# Mutating a nanobody against a Synechococcus DUF3764 protein

Target, a DUF3764 domain-containing protein from an unclassified Synechococcus (possibly one domain of it): MSVLVMTVTTVITLKINVPFSEWVKSFDSDLGAQRHAEFGIKPLYRGVSKADRSKIVVIHQAPEGAADAFIQKYGEWISSHGVDLSTAEVGEWLEE

Starting nanobody: EVQLVESGGGLVQAGGSLRLSCVASGITSGLYFMAWYRQPPGNERDWVATIVGDETYYADSVKGRFTVSRDNAKNTLYLQMNSLEPEDTATYYCWDKRNRIWGQGTLVTVSS

Predicted starting complex, target first:
Amino acid sequence: MSVLVMTVTTVITLKINVPFSEWVKSFDSDLGAQRHAEFGIKPLYRGVSKADRSKIVVIHQAPEGAADAFIQKYGEWISSHGVDLSTAEVGEWLEE
Amino acid sequence: EVQLVESGGGLVQAGGSLRLSCVASGITSGLYFMAWYRQPPGNERDWVATIVGDETYYADSVKGRFTVSRDNAKNTLYLQMNSLEPEDTATYYCWDKRNRIWGQGTLVTVSS
């Protein structure tokens, strides 16, 4: 019997200090894919705000708490791609 | 109390195979979110594989050679290691990511 719902949709908004196209190269890198896989994170979407080109959104499907653990372990790497982690807002959503 | 006990390590020649086991006790809900890590002598602990429910993920260095699996009836996580290379020499640890618990480790030595 599986434990209660373990997989959530995670929505993360962040500010970046580099162009979105430059951040995307780092986010889509092979190293990024490996680090997401370590935490069972499946990236679903990455986008930039039409109104504010410095604001991005990332959407994952992942185990509960995986996004926070990923940020805790790899925060320095995330910041090296121009992300201001102090602006991070993380929400976990259930699909029904 | 949750405990993880790894076994199955040993000395094997390059090209050989081993299967590691990680037996969990005290877990009532199964091994939903588990991983294998390894620590080569004198180095940091490296990620090897992750299992989440029925989905598996592997570090690039082991893809196609290693397979993680789970037997919930035995509360056991497995790591099948094939085509072993000397760089696979390490102490292998299982990790319960939900409970944040490490096992004691099992040493794998691959001779050339």
């Amino acid at each position: 019997m599986s434990v209660l719902v373990m997989t959530v949709t995670t929505v993360i908004t962040l500010k970046i200090n580099v162009p979105f196209s430059e951040w995307v190269k780092s986010f889509d890198s092979d190293l990024g894919a490996q680090r997401h896989a370590e935490f069972g994170i499946k990236p679903l979407y990455r986008g930039v705000s039409k109104a504010d080109r410095s604001k991005i959104v990332v959407i994952h499907q992942a185990p509960e708490g995986a996004a926070d653990a990923f940020i805790q372990k790899y925060g320095e790497w995330i910041s090296s791609h121009g992300v201001d982690l102090s602006t991070a807002e993380v929400g976990e959503w259930l699909e029904e | 109390e949750v405990q993880l006990v790894e076994s199955g390590g040993g000395l094997v020649q390059a090209g050989g195979s081993l299967r590691l086991s990680c037996v969990a006790s005290g877990i009532t809900s199964g091994l939903y979110f588990m991983a294998w890590y390894r620590q080569p002598p004198g180095n940091e602990r490296d990620w090897v594989a992750t299992i989440v429910g029925d989905e598996t993920y592997y570090a690039d260095s082991v893809k196609g050679r290693f397979t993680v699996s789970r037997d919930n009836a035995k509360n056991t996580l497995y790591l099948q290691m094939n085509s072993l290379e000397p760089e696979d020499t390490a102490t292998y640890y299982c990790w319960d990511k939900r409970n944040r618990i490490w096992g004691q480790g099992t040493l794998v030595t691959v001779s050339s």

The site on the target took in a loop from Val3 to Met6, the strand residue Thr7, a helical stretch carrying Gln34, Ala37, Glu38 and Phe39, the neighbouring Gly40 and Lys42, and a patch from Pro63 to Ala66. Numbering is sequential along each chain, with no antibody scheme applied.

All structures and outcomes here were computed from models of the interface, not measured. Each trial mutated the parent sequence, meaning the best design up to that point, and was compared with it.

## Trial 1: Ser29→Phe

The nanobody's Ser29, in CDR1, had no stable contact with the target. Putting Phe there was predicted to destabilize the complex greatly. The ring reached target Val3, but hydrogen bonds from binder Tyr32 to target Thr7 and from the binder's Tyr58 backbone to target Gln34 disappeared. Accommodating it may have shifted the whole nanobody.

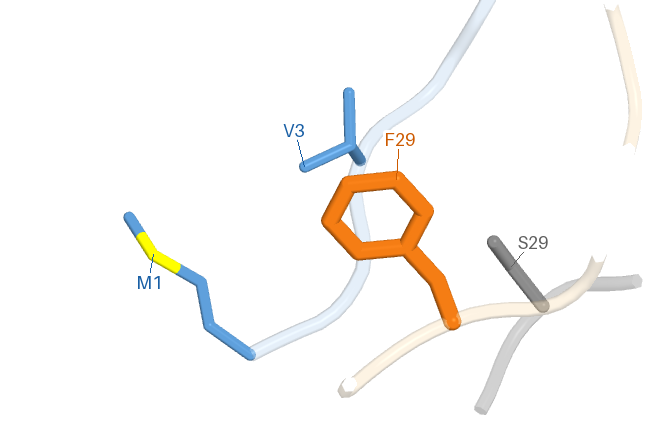
Ser29→Phe near target Met1 and Val3, with the old side chain gray, the new one orange and target residues blue. These views use one predicted model apiece and draw its polar contacts as dashes; the description keeps to bonds found in a majority of the models.

## Trial 2: Glu55→Asp + Tyr57→Phe

In CDR2, Glu55 formed a salt bridge with target Lys42, while Tyr57 lay against target Ala37 and Gly40. The double mutant was a better predicted binder and became the parent sequence. Asp55 kept the salt bridge, and Phe57 touched Lys42 as well as Ala37 and Gly40. A shorter acid beside a less polar ring may have fitted more snugly, though neither mutation was tested alone.

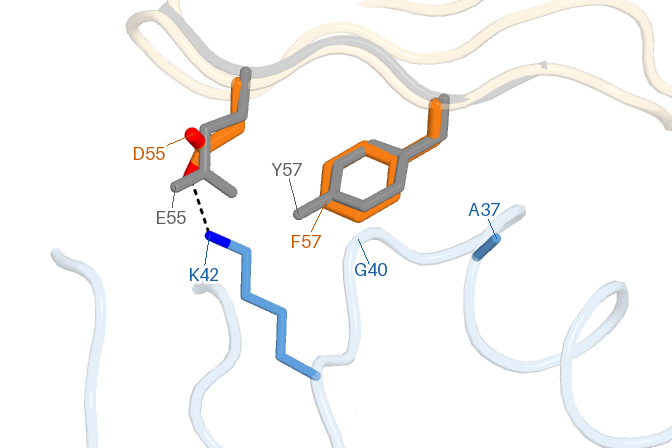
Glu55→Asp + Tyr57→Phe, with target Ala37, Gly40 and Lys42.

## Trial 3: Tyr32→Arg

Tyr32, in CDR1, rested on target Leu4 and Val5 and hydrogen-bonded to Thr7. With Arg, the nanobody was far less likely to bind, by the model. No reliable pose emerged, so the contacts offered no explanation, but a charge plausibly suited this greasy loop poorly.

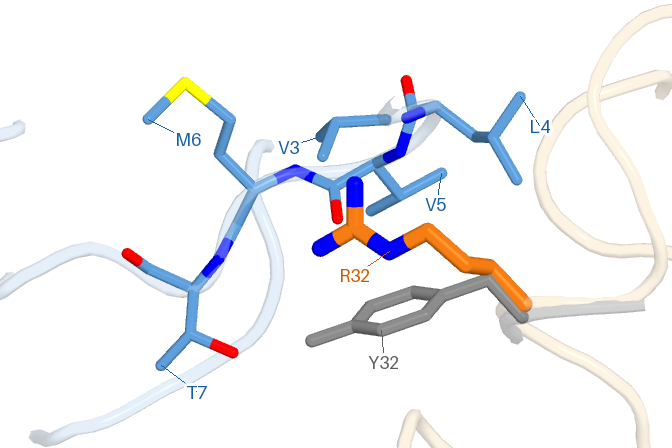
Tyr32→Arg laid onto the parent's pose, beside target Val3 through Thr7.

## Trial 4: Phe57→Thr

Phe57 covered target Ala37, Gly40 and Lys42. The Thr variant was predicted to bind worse. It touched only Ala37, and a new hydrogen bond to that residue's backbone apparently did not make up for the lost coverage. Glycine leaves the backbone exposed, offering a flat surface that suits a ring.

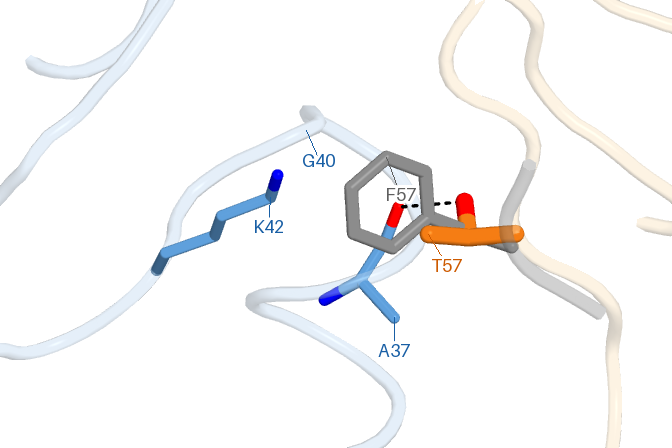
Phe57→Thr, with target Ala37, Gly40 and Lys42.

## Trial 5: Phe33→Leu

Phe33, in CDR1, sat against target Phe39 and Pro63. Leu was predicted to be harmful. It kept Pro63 but lost Phe39, and binder Tyr32 lost its hydrogen bond to Thr7. Leu was probably too small to span the two target rings.

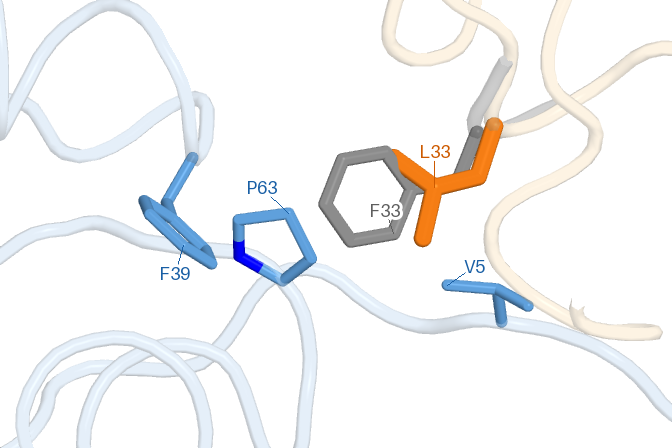
Phe33→Leu, with target Val5, Phe39 and Pro63.

## Trial 6: Ser29→Asp + Ala59→Asn

Ser29 only grazed target Leu4, and Ala59 in CDR2 only grazed target Gln34. Predicted binding stayed about the same, and the parent sequence was retained. Asp29 found no lasting partner and Asn59 remained at the fringe, so there was probably little to gain or lose.

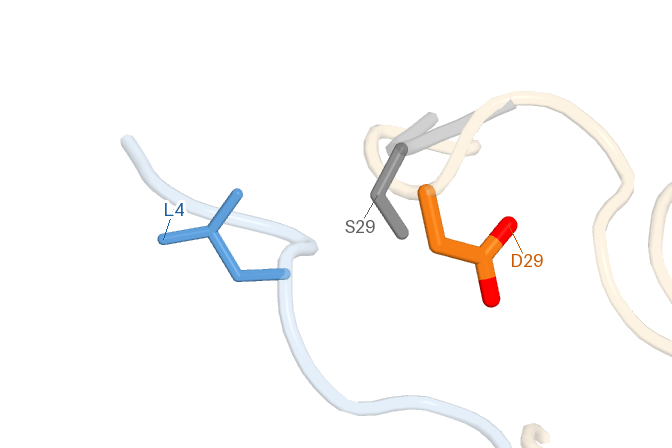
Ser29→Asp, with target Leu4.

## Trial 7: Phe57→Tyr + Arg98→Leu + Arg100→Gln

Phe57 lay across target Ala37, Gly40 and Lys42. In CDR3, Arg98 leaned on target Val5 and Arg100 brushed Gln72. Together the mutations gave a poorer predicted binder. Tyr57 and Leu98 kept the same partners, and Gln100 had none, so the contacts did not explain the decline.

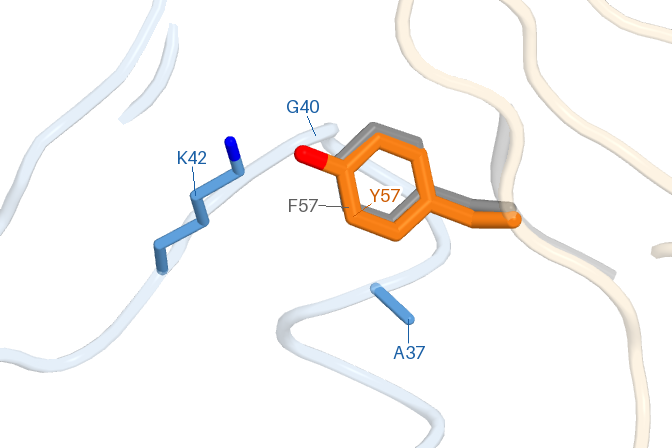
Phe57→Tyr, with target Ala37, Gly40 and Lys42.

## Trial 8: Phe33→Trp

Phe33 bridged target Phe39 and Pro63. Trp was predicted to stabilize the complex and was carried forward. It kept both partners, extended to target Ala66 and hydrogen-bonded to the Phe39 backbone. The larger indole likely filled the space better while offering an NH donor that Phe lacks. The modelled order here was thus Trp, then Phe, then Leu.

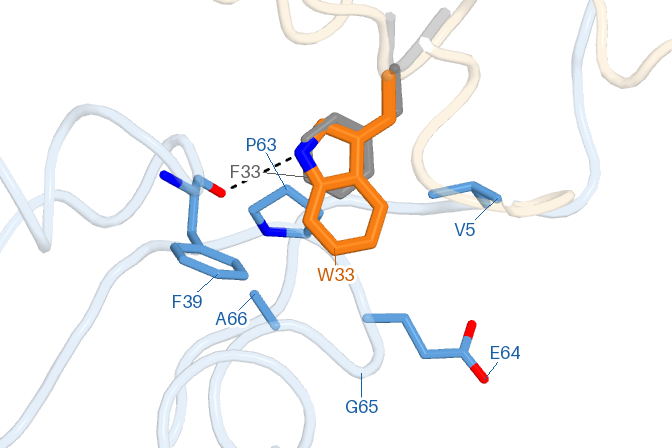
Phe33→Trp, with target Phe39 and Pro63 through Ala66.

## Trial 9: Tyr32→Glu + Phe57→Ile

In this parent sequence, Tyr32 touched target Met6 and hydrogen-bonded to Thr7, while Phe57 still covered Ala37, Gly40 and Lys42. The pair was predicted to bind much worse, and the model settled on no dependable pose. A charge by the hydrophobic loop, the loss of the flat ring at 57, or both could have been responsible.

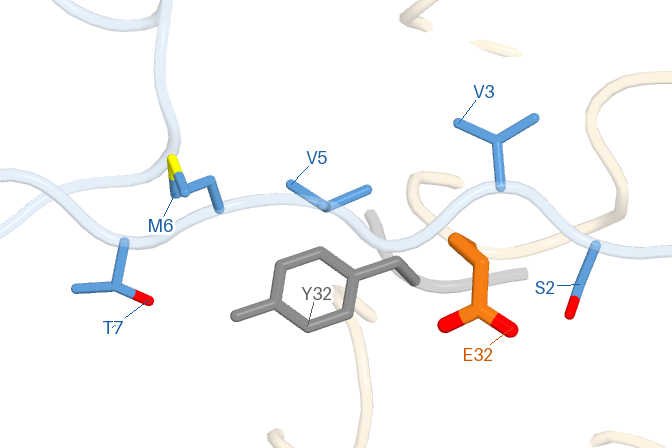
Tyr32→Glu, with target Val3, Val5, Met6 and Thr7.

## Trial 10: Arg98→Ile

Arg98 now had no consistent target contact. Ile was predicted to be harmless, but no improvement, and was not kept. It too failed to engage the target, which probably explains the indifference.

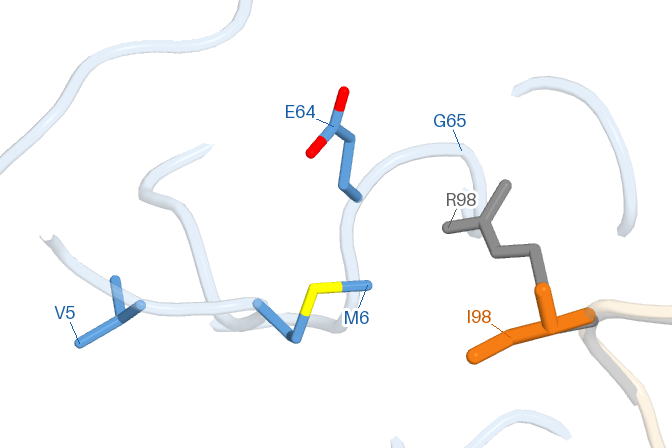
Arg98→Ile, with target Val5, Met6, Glu64 and Gly65.

## Trial 11: Tyr58→Ser

Tyr58, in CDR2, hydrogen-bonded through its backbone to target Gln34. Ser made a far poorer predicted binder. That bond vanished, along with one from the binder's framework Asp60 to Gln34. Since Ser has the same backbone atoms, the Tyr ring may have been holding this segment in position.

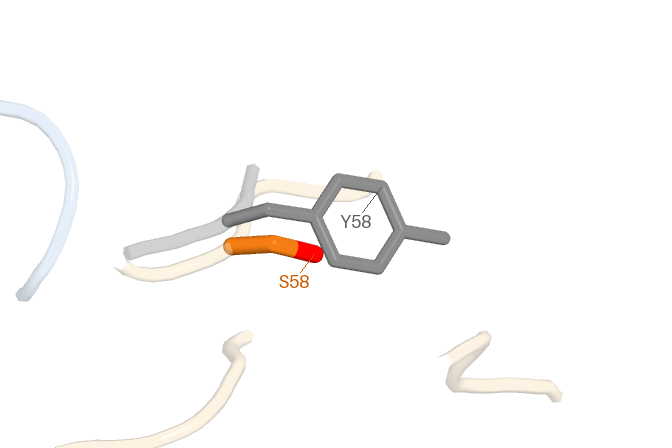
Tyr58→Ser, with no target residue near enough to draw.

## Trial 12: Tyr32→Val

Tyr32 contacted target Met6 and hydrogen-bonded to Thr7. The Val variant was about as likely to bind, by the model, and the parent sequence stayed. Val32 nestled against target Val3 and Val5 instead, while binder Asp55 lost its packing against Lys42. Hydrophobic contact seemingly could stand in for the Thr7 bond.

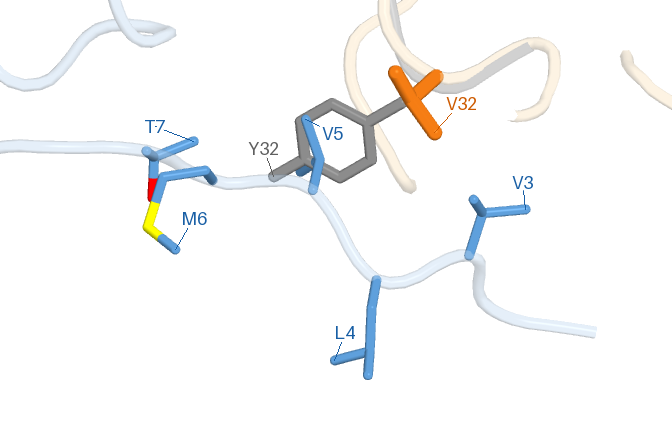
Tyr32→Val, with target Val3 through Thr7.

## Trial 13: Tyr32→Asp

This trial again replaced Tyr32, the partner of target Met6 and Thr7. Asp was predicted to destabilize the complex. It touched target Leu4 and Val5 and hydrogen-bonded to their backbone, but binder Trp33 lost its hold on Phe39, and Asp55 no longer packed against Lys42. Satisfying the carboxylate may have pulled the nanobody away from more valuable contacts.

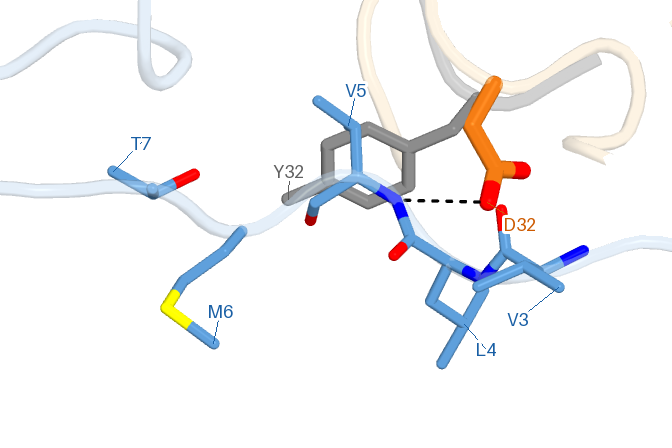
Tyr32→Asp, with target Val3 through Thr7.

## Trial 14: Ser29→Phe + Lys97→Phe + Arg98→Ile

Ser29 and Arg98 lacked stable contacts, and Lys97 in CDR3 only skimmed target Glu38 and Phe39. This combination was predicted to bind better and became the parent sequence. Phe29 met target Val3 and Leu4, Phe97 met Phe39, and Ile98 met Val5.

All the new contacts were hydrophobic, which likely accounted for the gain. On their own, in earlier parents, Phe29 had been predicted to be very harmful and Ile98 neutral. Phe97 was never isolated, however, so no single mutation could be credited.

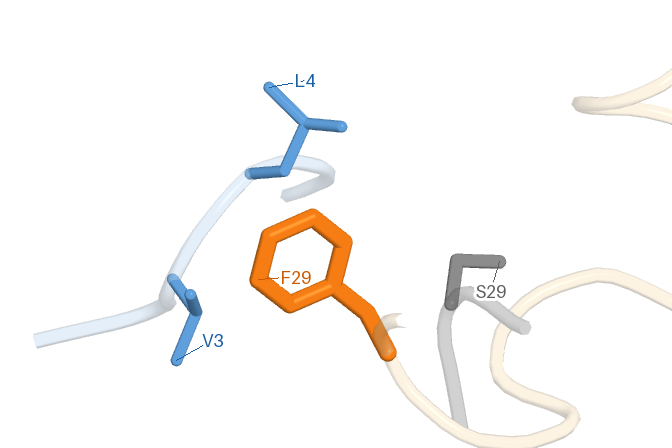
Ser29→Phe, with target Val3 and Leu4.

## Trial 15: Phe29→Trp + Phe57→Lys

Phe29 lay on target Val3 and Leu4, and Phe57 on Ala37, Gly40 and Lys42. The result was less likely to bind, by the model. Trp29 moved to Leu4 and Val5, Lys57 kept only Ala37, and binder Asp55 lost its packing against Lys42. The shrunken contact at 57 echoed the Thr variant, and repulsion from target Lys42 was possible, but Trp29 may also have contributed.

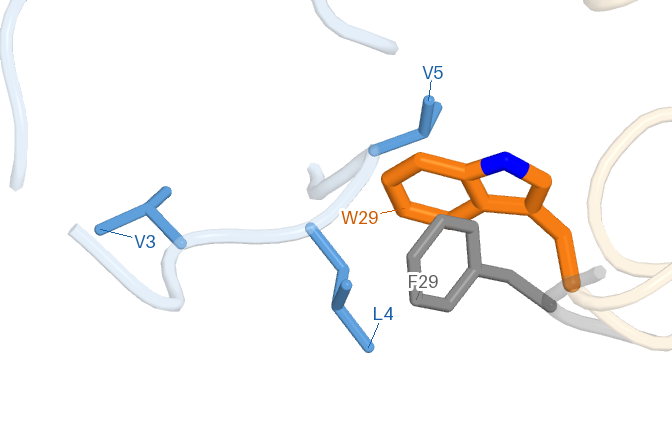
Phe29→Trp, with target Val3, Leu4 and Val5.

## Trial 16: Phe57→Asn + Phe97→Leu + Ile98→Leu

Phe57 spanned target Ala37, Gly40 and Lys42, Phe97 touched Phe39, and Ile98 touched Val5. The mutations were jointly predicted to be very harmful. Leu98 kept Val5, but Asn57 reached only Ala37 and Leu97 fell out of contact. Binder Trp33 also lost its packing and hydrogen bond with Phe39. Removing both rings probably loosened the grip on the target helix.

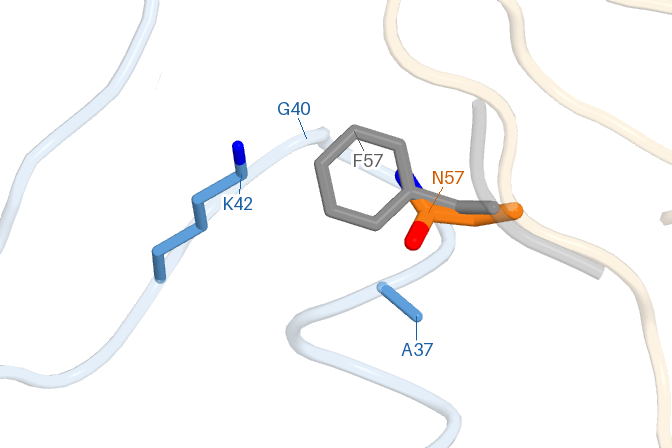
Phe57→Asn, with target Ala37, Gly40 and Lys42.

## Trial 17: Phe29→Leu + Ala59→Ser

Phe29 contacted target Val3 and Leu4, while Ala59 hardly reached Gln34. Predicted binding was essentially unchanged, so the parent sequence stood. Leu29 kept Leu4, Ser59 stayed marginal, and binder Asp55 lost its packing against Lys42. A smaller hydrophobe apparently sufficed at 29.

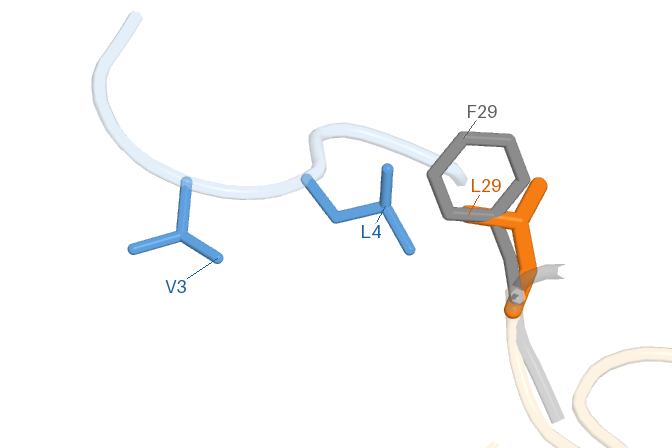
Phe29→Leu, with target Val3 and Leu4.

## The resulting design

The best design came from trial 14 and carried Ser29→Phe + Phe33→Trp + Glu55→Asp + Tyr57→Phe + Lys97→Phe + Arg98→Ile. It was a far better predicted binder than the starting nanobody, with a confidently modelled interface.

Its sequence: EVQLVESGGGLVQAGGSLRLSCVASGITFGLYWMAWYRQPPGNERDWVATIVGDDTFYADSVKGRFTVSRDNAKNTLYLQMNSLEPEDTATYYCWDFINRIWGQGTLVTVSS

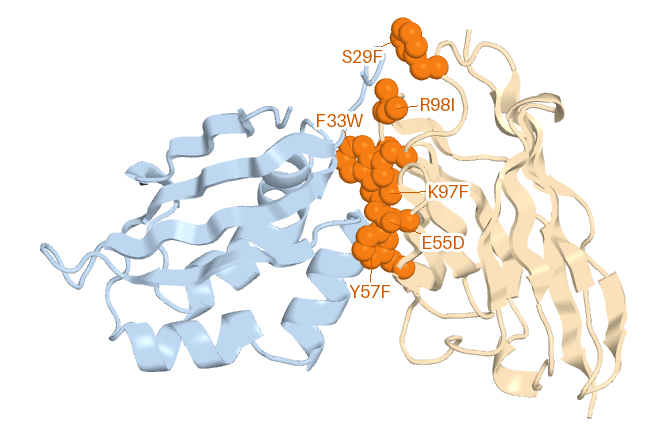
The final complex, with the target pale blue, the nanobody pale orange and the mutated side chains as orange spheres.

## What this target wants from a binder

The predictions favored aromatic coverage around the target's helix. Binder position 33 did best as Trp, spanning target Phe39, Pro63 and Ala66 and bonding to the Phe39 backbone. Position 57 favored Phe across target Ala37, Gly40 and Lys42, with an acid at 55 pairing with Lys42. Phe97 added contact with Phe39, though its support came only from combined mutations.

Along the target's Val3 to Thr7 stretch, the models preferred Tyr or Val at binder position 32 and, in the final context, Phe or Leu at 29 with Ile at 98. Binder Tyr37, Trp47, Thr50 and Asp60 held target Gln34, Ala37 and Glu38, and Val52 touched Pro63, but none of them was varied.

The predictions argued against a charge at 32, a smaller side chain at 33, non-aromatic residues at 57, and replacing Tyr58 with Ser. They also discouraged judging a mutation by its new contacts alone, since several variants gained one locally while losing others elsewhere.